The target was threonylcarbamoyl-AMP synthase from Gammaproteobacteria.

Target sequence: MAGPSPRLRRIRDQVLAGGLGAYPTEGVYGLGCDPLNEDALARLIALKGRGTEKGLIVIAAHPGQLEGLVEWPNDPAARSAILASWPGPVTWVMPAAPTLPALLTGGRDTIAVRVTAHRPVIELCTAAGMALVSTSANASGRPACRRPWQVQRHFGRRLDWQLPGPLGGQRGPSEIREAGTGRILRPAAGP

Starting binder sequence: MSDEEFEKFFEEVIKEYEKAIKEREKYKKYKKITPKRLAKMIELTYENMKIQYKKGLLHLLKR

This is the structural model for those sequences.
């Protein structure tokens, strides 16, 4: 393919302009934006009614997109363990690059990141040239959207872009692990 | 997949990545990526893909 589709090009441009949007993930629709755009982050958090202390997850098409966002372990075995889990349903809590926005990290010195195997998100992040914020498409305390019409109903006009597509068939949240130790902080919910 | 096919697939992944970076750099807000940072991004991606290839799991990396 010579480049991204016209739709992905429009979404790329909206992401680069600081726009918020929705896209299908492995389990539910997610909301996303440029992780380094503080105005976009503030808008996203307000849209969800989310506490700023919770931070946000970053999702990427490949590990290279996380360079500049995380500090990689110097220990080759620790680094390989992270890389061997990806692409896949494992989120790693890694040391955050010192320049990351506080709204992204929730004020912590760590950041939760994942390299996805879900093709629509791979295509989205590849077209955007960056990793993106990933958080479930729901207002706080409500069920996340699973269908495009639910996204449109609940968020519609407040989103700058939407990428339709199939979910990845995952039923629950990904496993969360701590970088460096490999310790499981949250086990996978199952298929 | 042969080793040769793997290396070609990796080159295709990197070409798409570099193309997307060039498009992003047209926007004033985004600084050009330094050669050192680009090399690190490529190295991390290669290490990851090589691990999955050796496990027979490269299908997880398909676009």
């Amino acid at each position: 393919m010579a480049g991204p589709s016209p739709r992905l090009r429009r979404i790329r441009d909206q992401v680069l302009a600081g726009g918020l949007g929705a896209y299908p993930t492995e389990g539910v629709y997610g909301l996303g934006c440029d992780p380094l755009n503080e105005d976009a982050l503030a808008r996203l958090i307000a849209l969800k009614g989310r506490g700023t202390e919770k931070g946000l997850i970053v999702i990427a098409a490949h590990p290279g997109q996380l360079e500049g966002l995380v500090e990689w372990p110097n220990d080759p075995a620790a680094r390989s363990a992270i890389l061997a889990s990806w692409p896949g349903p494992v989120t790693w809590v890694m040391p955050a690059a010192p320049t990351l926005p506080a709204l992204l990290t929730g004020g912590r010195d760590t950041i939760a990141v994942r390299v996805t195997a879900h093709r629509p998100v791979i295509e989205l992040c590849t077209a955007a040239g960056m990793a993106l914020v990933s958080t479930s498409a729901n207002a706080s305390g409500r069920p996340a959207c699973r269908r495009p019409w639910q996204v449109q109903r609940h968020f519609g006009r407040r989103l700058d872009w939407q990428l339709p597509g199939p979910l990845g068939g995952q039923r629950g949240p990904s496993e969360i692990r701590e970088a460096g130790t490999g310790r499981i902080l949250r086990p996978a919910a199952g298929p | 997949m042969s080793d040769e096919e793997f290396e070609k697939f990796f080159e295709e992944v990197i070409k798409e990545y570099e193309k997307a970076i060039k498009e992003r750099e047209k926007y004033k807000k985004y600084k050009k990526i330094t050669p050192k940072r680009l090399a690190k991004m490529i190295e991390l991606t290669y290490e990851n893909m090589k691990i999955q290839y050796k496990k027979g799991l490269l299908h997880l990396l398909k676009r």

All structures and binding outcomes here are predictions from computed models, not measurements.

## Variant 1

The binder substitutions E23D, Y30A and E47Y were predicted to strongly destabilize the complex, so the starting sequence remained the working design. D23 formed a salt bridge with target R12, but A30 lost the tyrosine's packing against target L16 and M130 and its hydrogen bond to D34. Y47 kept contact with target S80 and L83 while giving up the salt bridge to R79. Either loss may have outweighed the new charge pair.

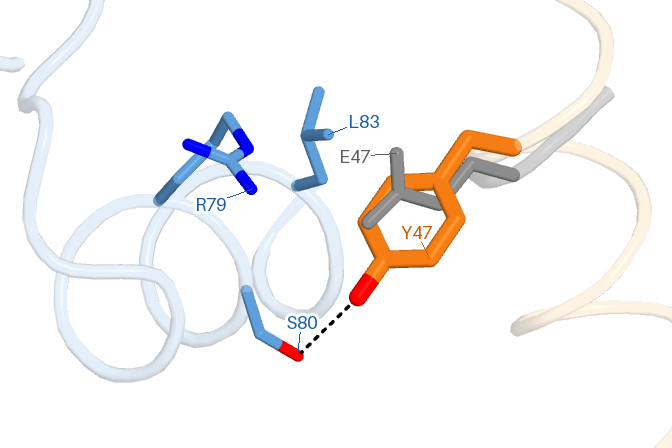
E47Y beside target R79, S80 and L83, with the old side chain in gray, the new one in orange and target residues in blue. The close-ups each come from a single predicted structure, whose polar contacts are dashed; a bond that most other predictions lack is treated as absent in the text.

## Variant 2

Combining A20S, K40W and R63N gave a large predicted destabilization, and none was kept. Position 20 stayed at the fringe of the interface, and W40 lay against target W72 instead of E67. Position 63 exchanged a backbone hydrogen bond to target R119 for packing, while binder T45 lost its bond to the target G64 backbone. The lost hydrogen bonds may have contributed.

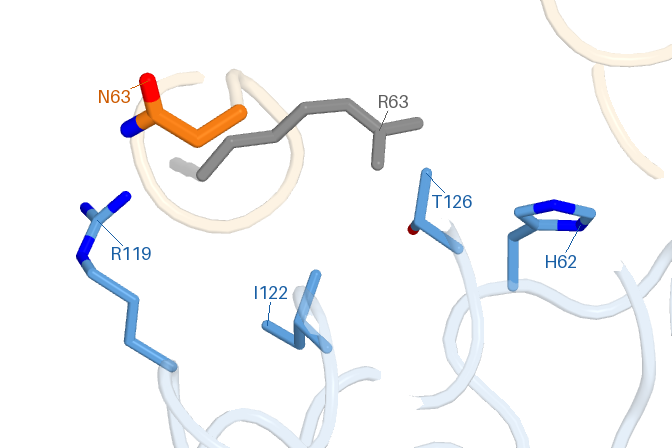
R63N with target H62, R119, I122 and T126.

## Variant 3

L44I alone was predicted to stabilize the complex and entered the working design. Leucine had rested only on target W72, whereas isoleucine also reached P63, R79 and L83. Binder Q52 and K62 gained backbone-mediated hydrogen bonds to target L83 and R119, respectively. Because leucine and isoleucine are the same size, the benefit probably came from shape: isoleucine branches closer to the backbone.

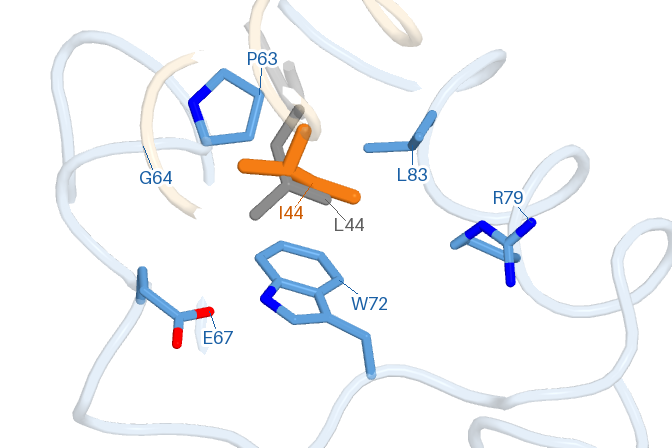
L44I among target P63, G64, E67, W72, R79 and L83.

## Variant 4

With R37K, I44Y and N48Y, the complex was predicted to be less stable, and the variant was dropped. K37 lacked the arginine's hydrogen bond to the target E67 backbone, and Y44 retained target W72 and R79 but lost P63 and L83. Y48 packed more widely than asparagine, at the cost of hydrogen bonds to the backbone of target L83 and W86. Two aromatic rings a helical turn apart may have been too bulky here.

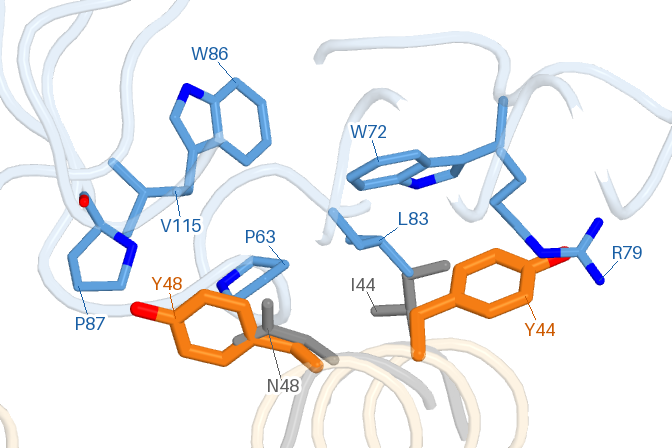
N48Y and I44Y near target P63, W72, R79, L83, W86 and P87.

## Variant 5

E16V, Y17F and K62Q together were predicted to destabilize the complex severely and were discarded. In the working design, E16 had contacted target M1 and T126, Y17 had lain against target H62, and the K62 backbone had bonded to target R119. The variant could not be placed reliably on the target, so no new contacts were available to explain the result.

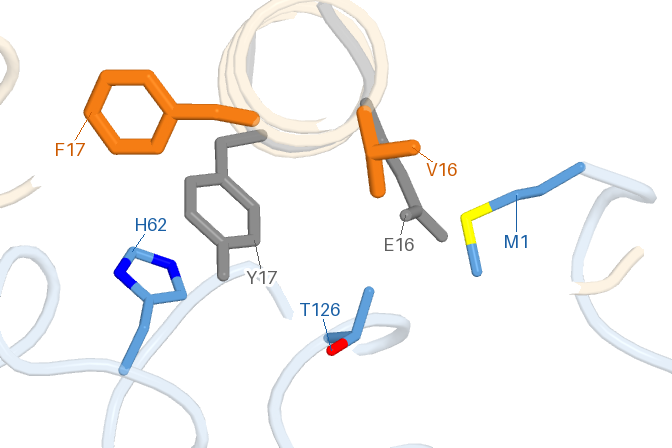
E16V and Y17F laid onto the working design's pose, with target M1, H62 and T126.

## Variant 6

The set E23R, K28G and N48D was predicted to stabilize the complex, and all three were carried forward. Unlike the glutamate, R23 packed against target R12 and L16, despite sharing the positive charge of R12. G28 grazed target L16, where lysine had made no lasting contact. D48 kept target P63 but lost the asparagine's contacts with L83 and W86.

The binder also shifted, forming a salt bridge between its R24 and target D34. Glycine allows backbone angles that other residues disfavor and may have eased this movement, although the variant did not separate the three effects.

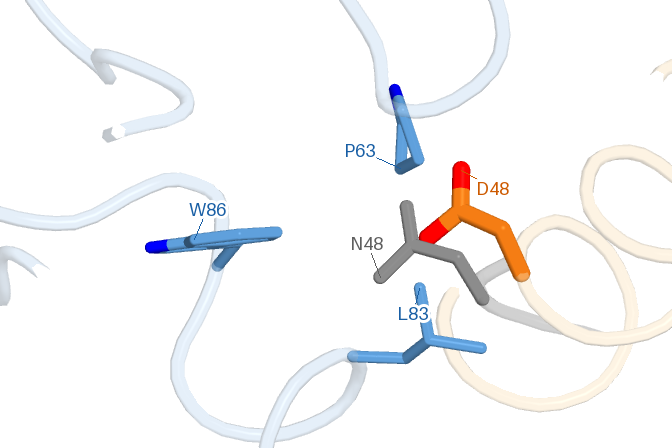
N48D with target P63, L83 and W86.

## Variant 7

Introducing V13F, R37K and T45I stabilized the predicted complex, giving a new working design. F13 settled against target H62 and I45 against target G64, where the smaller residues had made only glancing contacts with the target. Position 37 stayed marginal. The pose moved again, and binder Y17 and R24 gained hydrogen bonds to the backbone of target G64 and E67, respectively. Added nonpolar packing was a plausible source of the gain.

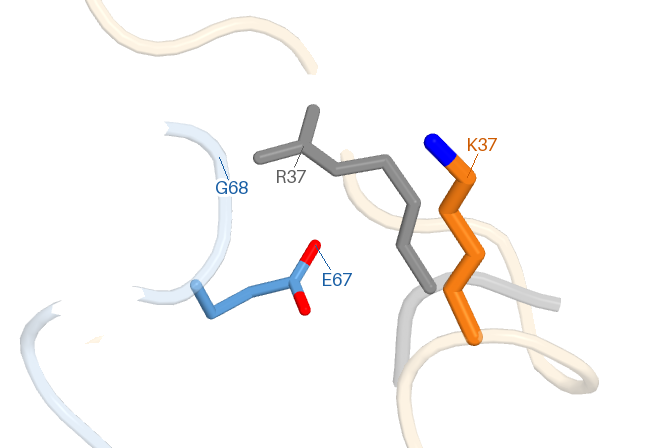
R37K beside target E67 and G68.

## Variant 8

Y17F, D48Y and K62L were predicted to destabilize the complex and were not adopted. Lacking the hydroxyl, F17 kept target H62 but lost both packing and a hydrogen bond at G64. Y48 extended beyond target P63 and L83 to H62, W86 and P87, while L62 preserved the backbone bond to target R119. As in variant 4, broader contact from a tyrosine at position 48 did not yield a net predicted gain.

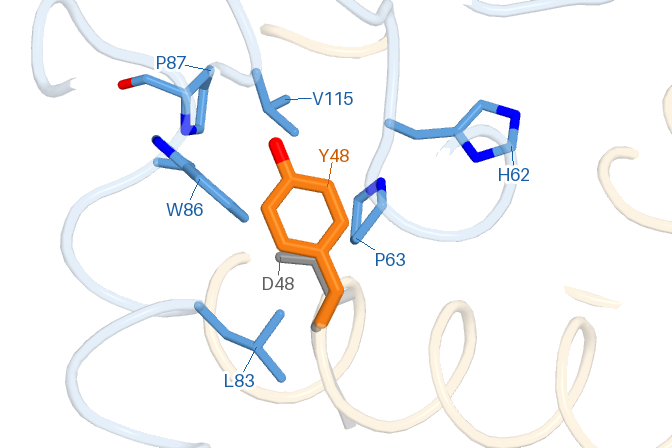
D48Y among target H62, P63, L83, W86, P87 and V115.

## Variant 9

For G28K, I51L and L57M, the prediction was a marked destabilization, leaving the working design unchanged. L51 and M57 met the same target residues as their predecessors, L83 and P87. K28 lost the glycine's light contact with target L16 and D34. Nearby, binder R23 lost its packing on target R12, and binder Y30 on target L69 and M130, suggesting a disturbance around the loop.

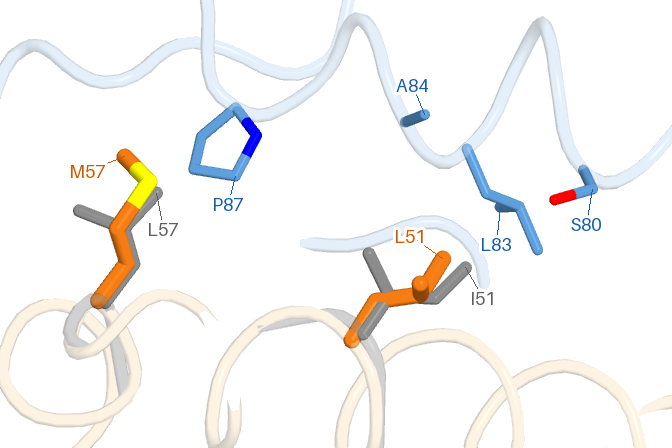
I51L and L57M with target S80, L83, A84 and P87.

## Variant 10

On its own, G28K was predicted to strongly destabilize the complex, so glycine stayed. The lysine turned a faint contact with target D34 into a salt bridge, but binder R23, R24 and K29 lost packing against target R12, M130 and N37, respectively. Glycine therefore seemed to matter by letting its neighbors sit well, and its loss could have been enough to account for variant 9.

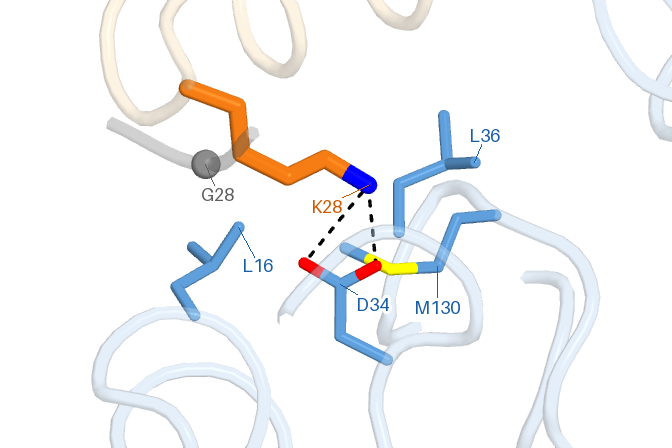
G28K near target L16, D34, L36 and M130.

## Variant 11

Y27R, M41E and Q52L greatly destabilized the modeled complex and were rejected. Previously, Y27 had covered target L16, M41 had packed against target G64, E67 and W72, and Q52 had bonded to the backbone of target L83 and W86. No dependable pose emerged for the variant. Possible causes included placing a negative charge near target E67 and removing the hydrogen-bonding amide at binder position 52.

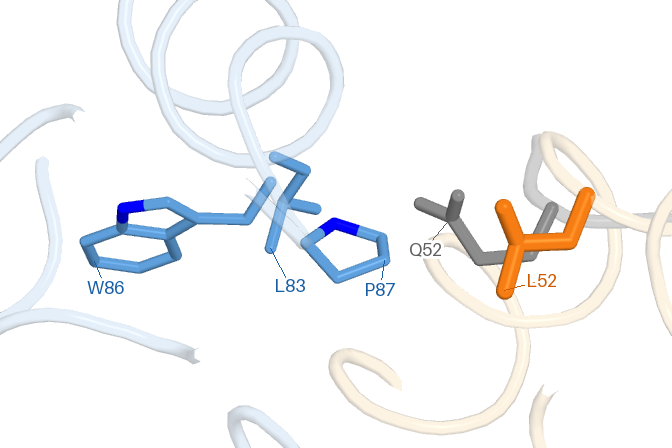
Q52L laid onto the working design's pose, with target L83, W86 and P87.

## Variant 12

The single reversion R23E was predicted to destabilize the complex sharply, and arginine was retained. Glutamate might have been expected to pair with target R12, yet it made no persistent contact, and the arginine's packing on target R12 and L16 disappeared. Binder A20, R24 and Y30 also lost packing around target G129 and M130. Side-chain reach apparently counted for more here than complementary charge.

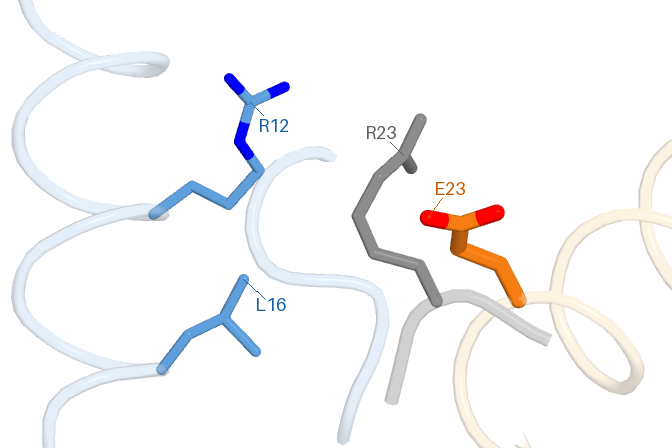
R23E beside target R12 and L16.

## Variant 13

Together, Y17M, I44L and L61Y produced a large predicted destabilization and were set aside. M17 only brushed target H62 and lost the tyrosine's packing and hydrogen bond at G64. L44 kept target W72 and traded R79 for P63 and L83, while Y61 firmed up a marginal contact with target H62. Every variant replacing binder Y17 fared worse, suggesting a role for it, though none changed it alone.

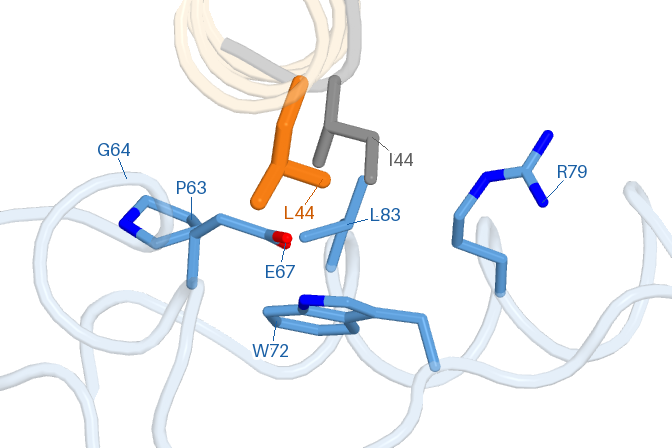
I44L among target P63, G64, E67, W72, R79 and L83.

## Variant 14

H59Q by itself was predicted to destabilize the complex severely and was not kept. The histidine had made a backbone hydrogen bond to target R119, and the variant had no reliable placement. Glutamine offers the same backbone groups, so that contact did not explain the result.

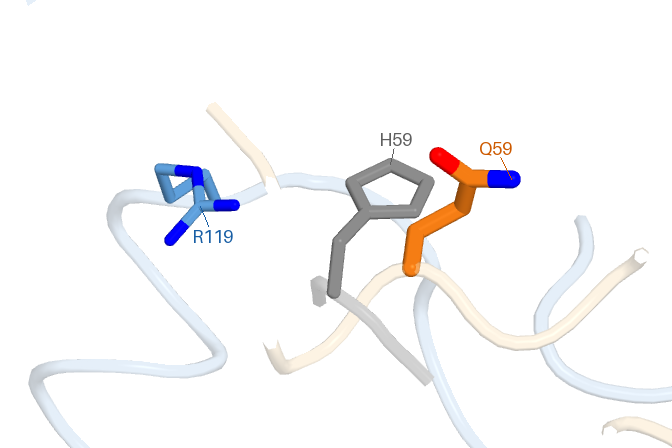
H59Q laid onto the working design's pose, with target R119.

## Variant 15

F13T, I51W and K55Y led to a strong predicted destabilization, and the working design stood. F13 had packed against target H62 and I51 against target L83, while K55 had bonded to the backbone of target A84 and W86. Threonine may have been too small or the new rings too large, but without a trustworthy pose the cause remained open.

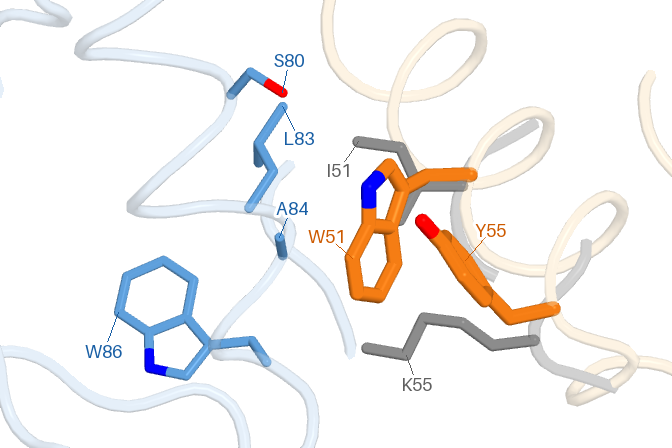
I51W and K55Y laid onto the working design's pose, with target S80, L83, A84 and W86.

## Final design

The best design was variant 7, which carried V13F, E23R, K28G, R37K, L44I, T45I and N48D. It was predicted to form a far more stable complex than the starting binder.

Final binder sequence: MSDEEFEKFFEEFIKEYEKAIKRREKYGKYKKITPKKLAKMIEIIYEDMKIQYKKGLLHLLKR

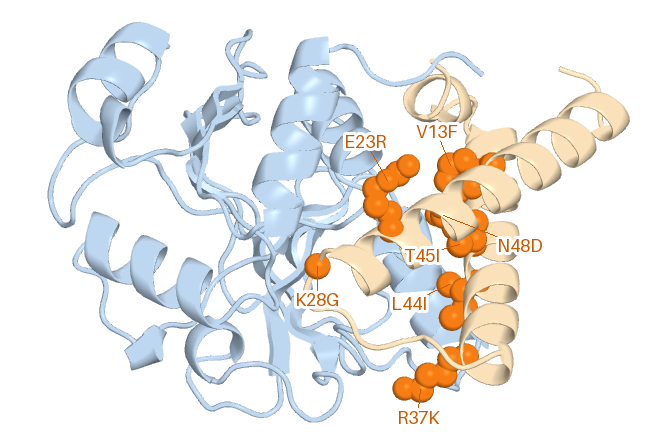
The whole final complex, with the target in pale blue, the binder in pale orange and side chains that differ from the start as orange spheres.

## What the predictions favored

Single substitutions gave the clearest preferences in the binder: a long arginine at 23 against target R12 and L16, glycine in the loop at 28, isoleucine at 44 against target W72 and R79, and histidine at 59.

Combined substitutions gave less certain support to aromatic residues at 13 and 17 over target H62, with the hydroxyl at 17 available to the target G64 backbone, and to tyrosine at 30 near target M130. The favored design also placed nonpolar side chains at 41 and 45 on target G64 and at 51 on target L83. Its polar anchors included glutamate at 47 for target R79 and hydrogen-bond donors at 52 and 55 for the target backbone from L83 to W86.

The predictions argued against lysine at 28, glutamate at 23 and glutamine at 59, and more tentatively against bulky aromatics at 40, 44, 47, 48, 51 and 55. They favored preserving the packing around the binder's first loop over adding a salt bridge at its expense.